The target is the bacterial addiction module antidote protein HigA.

Target sequence: MKKIPNVHPGEILYEEFLLPMNITAYRLAKETKLNPTRISEIIHGKRGISADTALRFSKFFGNSVEFWMGIQDEYEIREERERISSELKEIKNYKELINA

Starting antibody Fv, numbered sequentially along each chain: VH: QVQLVQSGAEVKKPGSSVKVSCKASGGTSSNYALNWVRQAPGQGLEWMGGIVTNTGVANYAQKFQGRVTITADKSTSTAYMELSSLRSEDTAVYYCARQSRDEYYSWTNMGVWGQGTTVTVSS VL: QSVLTQPPSASGTPGQRVTISCSGSSSEDILVFVNWYQQLPGTAPKLLIYDVDYRPSGVPDRFSGSKSGTSASLAISGLQSEDEADYYCAAEGDDDELVVFGGGIKLTVL

Computed backbone of the complex, before any changes:
Amino acid sequence: MKKIPNVHPGEILYEEFLLPMNITAYRLAKETKLNPTRISEIIHGKRGISADTALRFSKFFGNSVEFWMGIQDEYEIREERERISSELKEIKNYKELINA
Amino acid sequence: QVQLVQSGAEVKKPGSSVKVSCKASGGTSSNYALNWVRQAPGQGLEWMGGIVTNTGVANYAQKFQGRVTITADKSTSTAYMELSSLRSEDTAVYYCARQSRDEYYSWTNMGVWGQGTTVTVSS
Amino acid sequence: QSVLTQPPSASGTPGQRVTISCSGSSSEDILVFVNWYQQLPGTAPKLLIYDVDYRPSGVPDRFSGSKSGTSASLAISGLQSEDEADYYCAAEGDDDELVVFGGGIKLTVL
């Protein structure tokens, strides 16, 4: 069974918003007044969603800013958990330390 | 691998309609953009329209608005393009093309193409 | 309405590097999402490059894309006789013109 990949917010933007709404990335950039390069980088997973971008997406799509910030946070947490998993195993919970 | 197989060649009279099918096989996703692109003999590629197969929402190039209808049947993984009021200049090879999930997501990322369907309009 | 313009032809010799261009008529911003297609005689088009410089798996790395100012370019290094084909740029548009193709360029390998 293959590991489920961590889904970048740019994939969610495309799969769940742009594609179903028949909106191009170029049009999204125009309507949100964002640089088209920033949109391209988000979709390709090279740039995360900042608060500025999240506010603009929230206004345009009509969903909450917390939605966009939340999927960005989940992505970053999952990436970091994978990267530092060995180090996390070595960090003892405070209760473990006081029982020593 | 996703493959697109189109219906066979058609010979049509002016004023009639043609309906070309495009059947997808080997794919796992029903959420993609499928495009129809035609090419007249000796000419370039021309986008006719496309459909989001999951929602059934179609968009059409302005040139073909009113003459083309694009639909999709999710139960058979088949899309259709119907062009009405045919004229001799509609003689062309008609392609369906869709995005590939491996090459990431844009409307114009047409990584998979059907073999083409030749439509000849003559009296 | 967006238009993509390509010269009608280009040529090169085996082993050379050749560059094929595409320019937008309305805005350089449309070129951020430019794709490149190769069409060998009698076959369906094949995606070579998407969104300026991303190469699909299976496409040789001698094909590369770039964008500068109001034009986008496809570069082919180590030119081979089988590279003789028509090459199209395409881009995402807005409104009802979701896909716009350039007129195509015939590449001849001498």
């Amino acid at each position: 069974m293959k590991k489920i990949p961590n889904v970048h917010p740019g994939e969610i933007l495309y799969e769940e918003f742009l594609l179903p709404m028949n909106i191009t990335a170029y049009r999204l950039a125009k309507e949100t007044k964002l640089n088209p390069t920033r949109i391209s980088e988000i979709i390709h997973g090279k740039r995360g969603i900042s608060a500025d971008t999240a506010l603009r997406f929230s206004k345009f799509f009509g969903n909450s800013v917390e939605f966009w910030m939340g999927i960005q946070d989940e992505y970053e947490i999952r990436e970091e958990r994978e990267r530092i998993s060995s180090e996390l195993k070595e960090i003892k919970n405070y209760k473990e330390l006081i029982n020593a | 691998q996703v493959q697109l197989v189109q219906s066979g060649a058609e010979v049509k009279k002016p004023g009639s309609s043609v309906k070309v099918s495009c059947k997808a096989s080997g794919g796992t996703s029903s959420n993609y953009a499928l495009n129809w692109v035609r090419q007249a003999p000796g000419q370039g590629l021309e986008w006719m329209g496309g459909i989001v197969t999951n929602t059934g929402v179609a968009n059409y190039a302005q040139k073909f608005q009113g003459r083309v209808t694009i639909t999709a049947d999710k139960s058979t993984s088949t899309a259709y393009m119907e062009l009405s009021s045919l004229r001799s200049e509609d003689t062309a090879v008609y392609y369906c093309a869709r995005q590939s999930r491996d090459e990431y997501y844009s409307w114009t990322n047409m990584g998979v193409w059907g073999q083409g369907t030749t439509v000849t309009v003559s009296s | 309405q967006s238009v993509l313009t390509q010269p009608p032809s280009a040529s090169g010799t085996p082993g050379q590097r050749v560059t094929i261009s595409c320019s937008g008529s309305s805005s350089e911003d449309i070129l951020v999402f430019v794709n490149w297609y190769q069409q060998l005689p009698g076959t369906a088009p094949k995606l070579l490059i998407y969104d300026v410089d991303y190469r699909p798996s299976g496409v040789p790395d001698r094909f590369s894309g770039s964008k500068s100012g109001t034009s986008a370019s496809l570069a082919i290094s180590g030119l081979q006789s089988e590279d003789e084909a028509d090459y199209y740029c395409a881009a995402e548009g807005d409104d009802d013109e979701l896909v716009v193709f350039g007129g195509g360029i015939k590449l001849t390998v001498l």

Every structure and binding outcome here comes from computation rather than measurement.

## Design 1

Light Tyr50 rests against target His44, while light Glu92 touches target Thr24 and hydrogen-bonds to the Ala25 backbone. Let's talk about light p.Tyr50Trp/p.Glu92Leu. It is predicted to hurt binding, so the start remains the running best. The complex cannot be modelled reliably, leaving the cause unclear, though leucine's side chain cannot make glutamate's hydrogen bond.

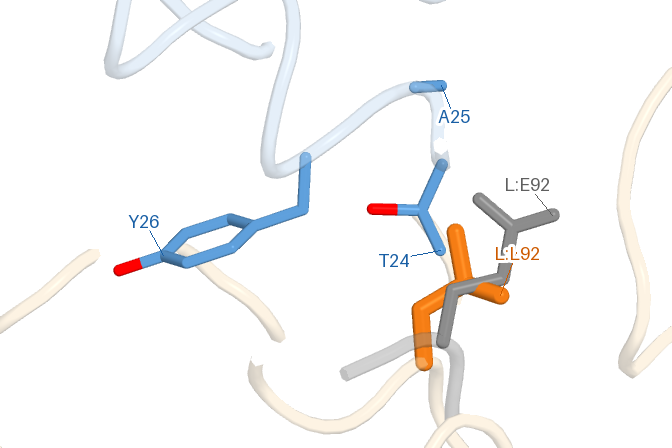
Light p.Glu92Leu, old side chain gray and new orange, with target Thr24, Ala25 and Tyr26 in blue. Dashes in these pictures mark polar contacts in a single prediction; the text follows the consensus of the predictions, so the two can differ.

## Design 2

In heavy p.Trp107Tyr/p.Thr108Ile, the original tryptophan touches target Asn22 and the threonine has no lasting contact. Predicted binding afterwards is about the same, and neither replacement is kept. Heavy Tyr107 touches target Asn22, Ile23 and Thr24 and hydrogen-bonds to the Thr24 backbone, without evident benefit.

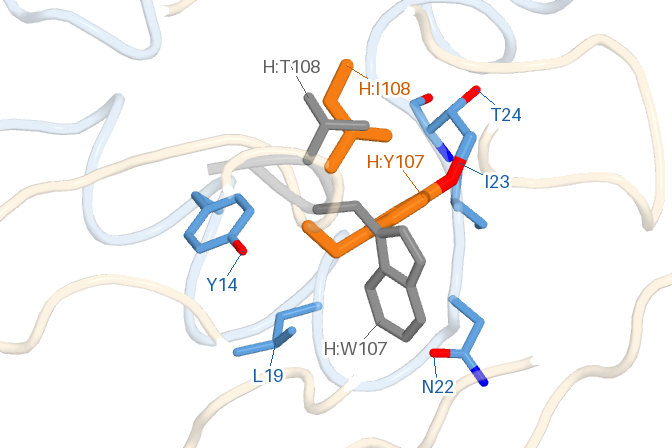
Heavy p.Trp107Tyr/p.Thr108Ile with target Asn22, Ile23 and Thr24.

## Design 3

Light Val52, in CDR-L2, makes no consistent target contact. The light p.Val52Arg variant is expected to bind more avidly than the running best, and succeeds it. The arginine only grazes target Thr37, and light Asp94 leaves target Tyr26, so the contacts do not explain the gain.

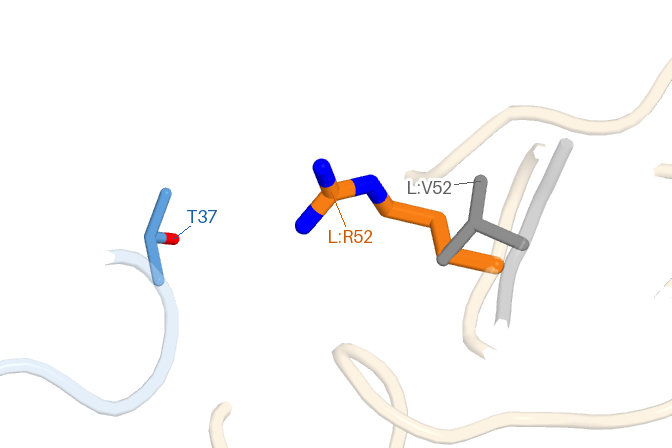
Light p.Val52Arg with target Thr37.

## Design 4

Heavy Tyr104, in CDR-H3, has no regular partner on the target. Against the running best, heavy p.Tyr104Val is predicted to tie on binding, and is set aside. The valine meets target Ile43 while heavy Thr55 leaves target Pro20, perhaps an even trade.

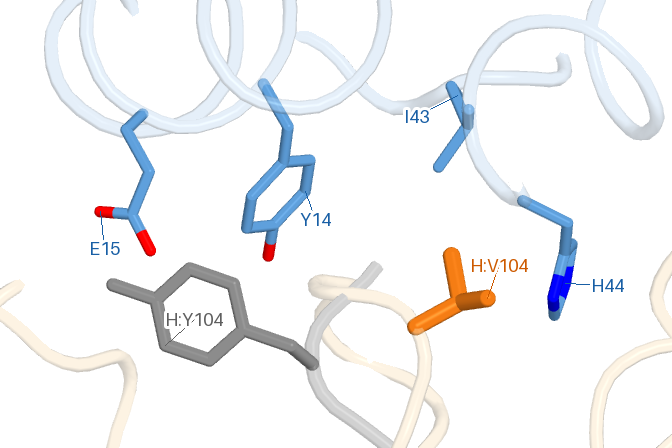
Heavy p.Tyr104Val with target Tyr14 and Ile43.

## Design 5

Heavy Trp107 leans on target Asn22, while light Val99 has no stable contact. Consider heavy p.Trp107Asn/light p.Val99Leu. The pair greatly helps predicted binding and is carried forward.

Heavy Asn107 touches target Leu19 and hydrogen-bonds to Tyr14, Asn22 and the Leu19 backbone. Heavy Thr55 gains a bond to the target Pro20 backbone, though heavy Asn31 loses its bond to target Glu15. A compact amide, both donor and acceptor, probably suits these polar groups. Light Leu99 still makes no lasting contact, but its contribution is not isolated.

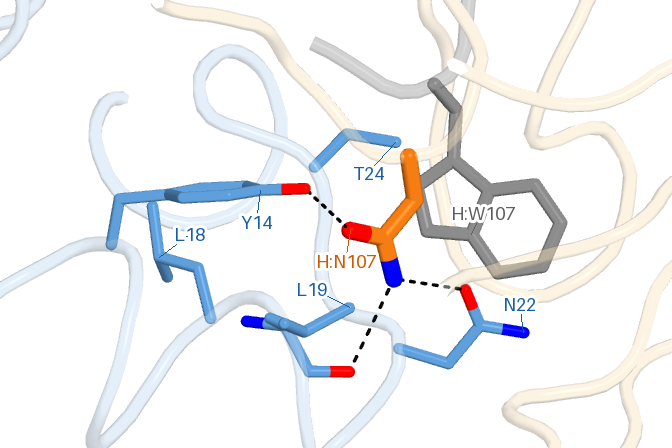
Heavy p.Trp107Asn with target Tyr14, Leu19 and Asn22.

## Design 6

Heavy p.Asn107Ser/light p.Asp95Ser replaces that asparagine and an aspartate salt-bridged to target Arg27. Computed binding afterwards is much weaker. Heavy Ser107 merely brushes target Tyr14 and Thr24, and the salt bridge disappears. Either loss could contribute.

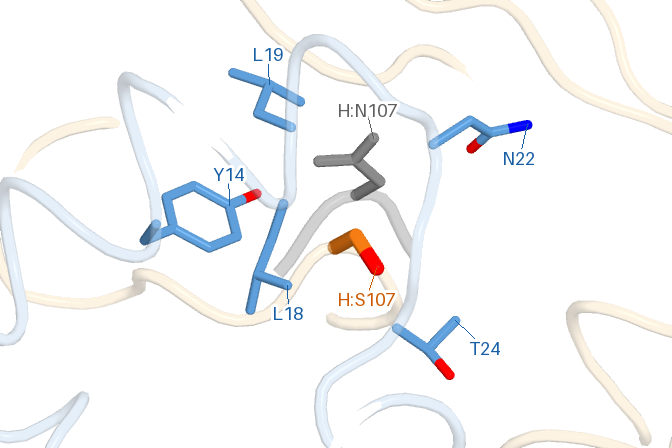
Heavy p.Asn107Ser with target Tyr14, Asn22 and Thr24.

## Design 7

Heavy Ser106 skims target Tyr14, beside the hydrogen bonds of heavy Asn107. The heavy p.Ser106Arg/p.Asn107Ser variant is expected to bind far less avidly than the running best. The arginine reaches target Glu11, Tyr14 and Ile43, but heavy Ser107 retains only its backbone bond to target Tyr14. Serine is probably too short to span the site.

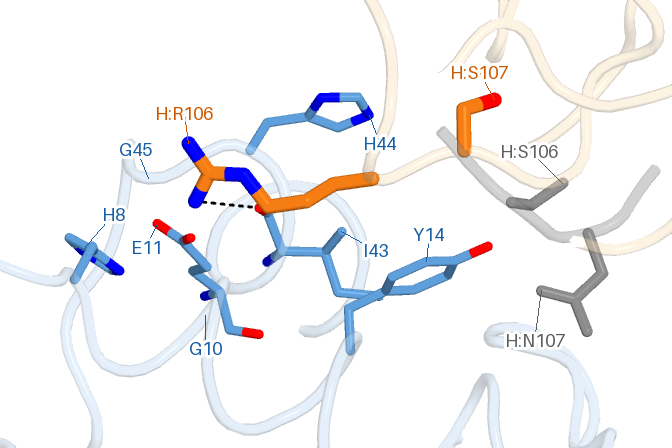
Heavy p.Ser106Arg/p.Asn107Ser with target Glu11, Tyr14 and Ile43, the old binder overlaid on the new pose.

## Design 8

Heavy Val52 touches target Leu19 and Asn22, and light Phe33 nestles among target Ala25, Tyr26, Pro36, Ile39 and Ser40. Against the running best, heavy p.Val52Asn/light p.Phe33Tyr loses heavily on predicted binding. The tyrosine adds hydrogen bonds but leaves target Ile39, while the asparagine hardly reaches valine's partners. Heavy Thr55 and Asn59 also lose hydrogen bonds. Added polarity may disturb packing at either position.

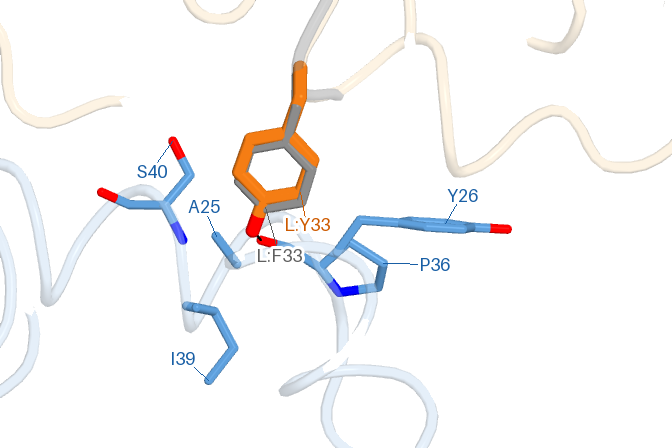
Light p.Phe33Tyr with target Pro36, Ile39 and Ser40.

## Design 9

Heavy Asn107 links target Tyr14, Leu19 and Asn22. Let's talk about heavy p.Asn107Arg. It badly hurts modelled binding. Arginine bonds to target Asn22 and, through its backbone, to Tyr14, but lets go of Leu19. Heavy Arg101 also loses its salt bridge to target Glu15. The long, charged side chain seems a poor fit.

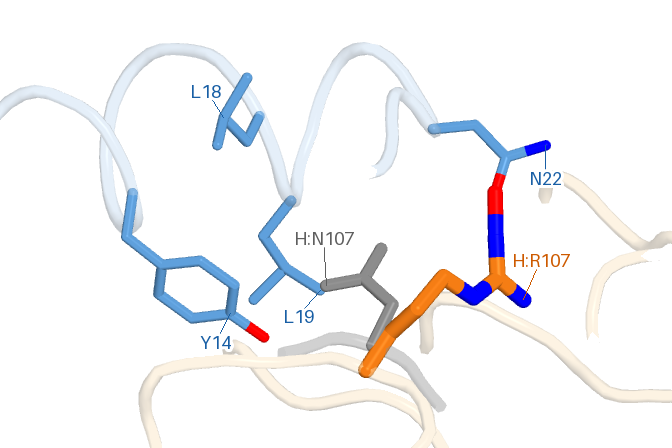
Heavy p.Asn107Arg with target Tyr14, Leu19 and Asn22.

## Design 10

Heavy p.Tyr104Phe/p.Asn107Trp replaces the same asparagine and a tyrosine now lying against target Glu11 and Tyr14. Binding after the change is predicted to be weaker. Phenylalanine scarcely reaches target Tyr14, and tryptophan touches target Leu19 without the amide's hydrogen bonds. Both changes may cost something.

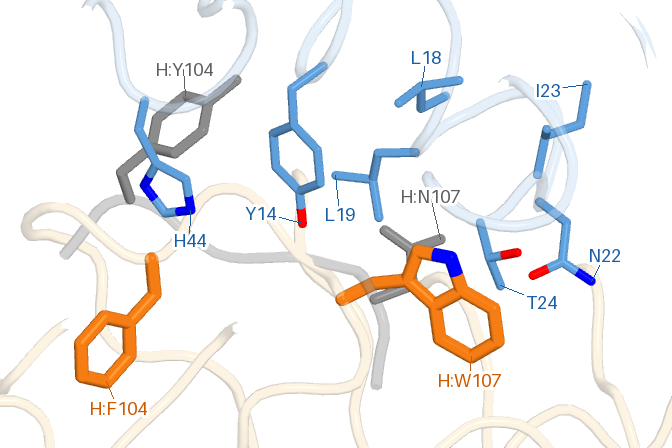
Heavy p.Tyr104Phe/p.Asn107Trp with target Tyr14, Leu19 and Asn22.

## Design 11

Heavy p.Asn107Tyr alters only the residue bridging target Tyr14, Leu19 and Asn22. This variant is expected to bind less avidly than the running best. Tyrosine rests on target Asn22 and keeps just the backbone bond to Tyr14, suggesting that ring packing cannot substitute for the amide's bonds.

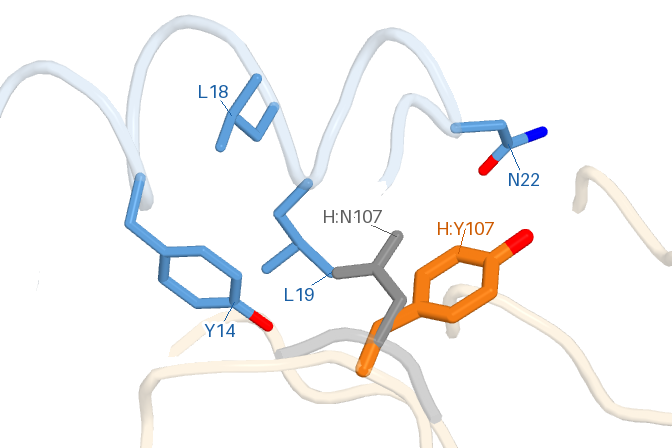
Heavy p.Asn107Tyr with target Tyr14, Leu19 and Asn22.

## Design 12

Light Ile30 touches target Tyr26, and the light Gly93 backbone hydrogen-bonds to target Thr24. Against the running best, light p.Ile30Asp/p.Gly93Lys is predicted to win on binding, and both replacements stay.

Lysine preserves the backbone bond, while aspartate only grazes target Tyr26. Light Val32 gains target Thr37 and light Asp94 settles against target Tyr26 and Lys30, though heavy Asn107 loses its backbone bond to target Tyr14. The benefit may be indirect, through repositioned loops.

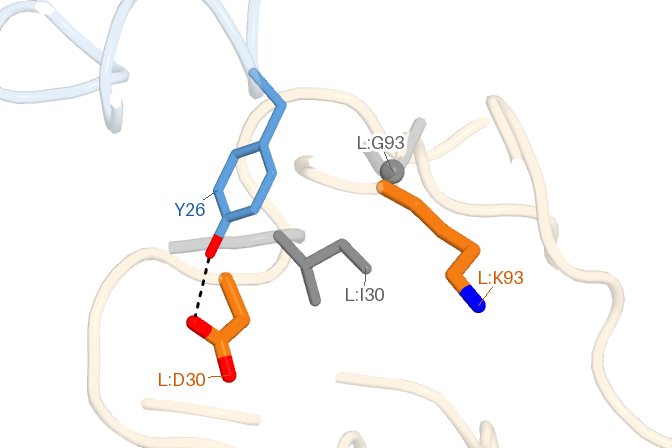
Light p.Ile30Asp/p.Gly93Lys with target Tyr26.

## Design 13

Light Tyr50, a framework residue, contacts target His44, and light Asp94 contacts target Tyr26 and Lys30. Consider light p.Tyr50Ser/p.Asp94Tyr. It hurts predicted binding. The new tyrosine keeps aspartate's partners, but serine loses target His44. That gap, or the missing negative charge near target Lys30, may be responsible.

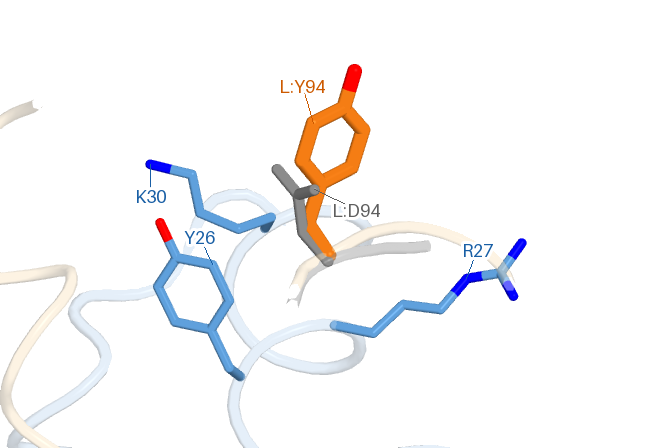
Light p.Asp94Tyr with target Tyr26, Arg27 and Lys30.

## Design 14

Heavy p.Val52Thr/light p.Phe33Ile changes the valine on target Leu19 and Asn22 and the ring lying across target Ala25, Tyr26, Pro36, Ile39 and Ser40. Modelled binding afterwards is weaker. Threonine preserves valine's contacts, whereas isoleucine holds only target Ala25 and Tyr26. Its shorter reach is a plausible cause, though neither replacement is tested alone.

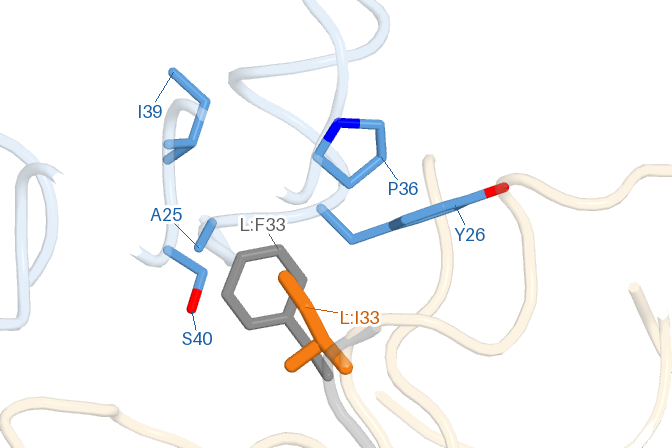
Light p.Phe33Ile with target Ala25, Tyr26 and Pro36.

## Design 15

Heavy Ser106 brushes target Tyr14, and heavy Asn107 bonds to target Tyr14, Leu19 and Asn22. The heavy p.Ser106Leu/p.Asn107Leu variant is expected to bind less avidly than the running best. Heavy Leu106 meets target Ile43, and heavy Leu107 meets target Asn22 and Ile23. Nonpolar contact apparently does not repay the lost hydrogen bonds.

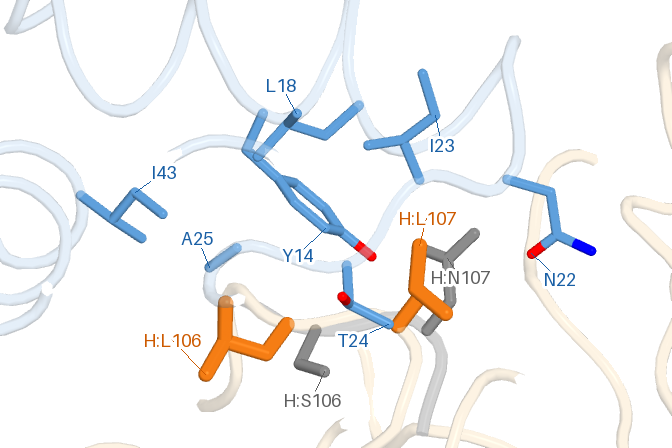
Heavy p.Ser106Leu/p.Asn107Leu with target Asn22, Ile23 and Ile43.

## What the predictions favor

Design 12 is the overall best, with predicted binding far stronger than the start. It carries heavy p.Trp107Asn and light p.Ile30Asp/p.Val52Arg/p.Gly93Lys/p.Val99Leu.

Final sequence: VH: QVQLVQSGAEVKKPGSSVKVSCKASGGTSSNYALNWVRQAPGQGLEWMGGIVTNTGVANYAQKFQGRVTITADKSTSTAYMELSSLRSEDTAVYYCARQSRDEYYSNTNMGVWGQGTTVTVSS VL: QSVLTQPPSASGTPGQRVTISCSGSSSEDDLVFVNWYQQLPGTAPKLLIYDRDYRPSGVPDRFSGSKSGTSASLAISGLQSEDEADYYCAAEKDDDELLVFGGGIKLTVL

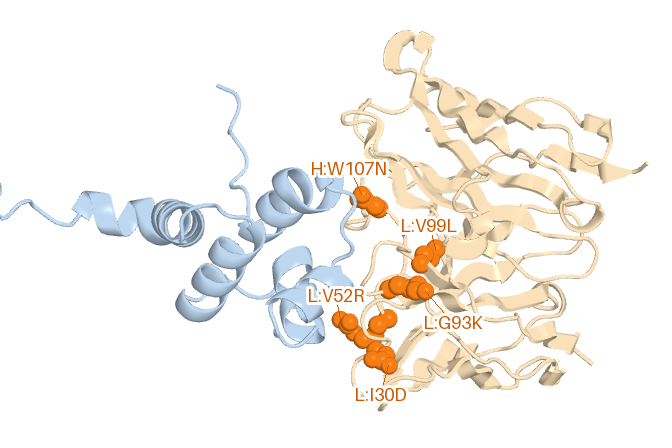
The final complex, target pale blue and binder pale orange, with side chains that differ from the start as orange spheres.

The predictions most clearly favor asparagine at heavy 107, hydrogen-bonded to target Tyr14, Leu19 and Asn22. Around it, heavy Val52 supplies packing, and heavy Thr55, Asn59, Gln99 and Arg101 supply polar contacts. They also favor light Arg52, which bonds to target Ser40 in the final model, and light Asp30 with Lys93 as a pair.

Paired replacements suggest, less firmly, keeping the rings of light Phe33 and Tyr50 against the target's helices, and the acidic light Glu92 and Asp94 near target Ala25 and Lys30. Above all, the predictions argue against shorter, aromatic, aliphatic or long positively charged side chains at heavy 107, even when they bring new contacts.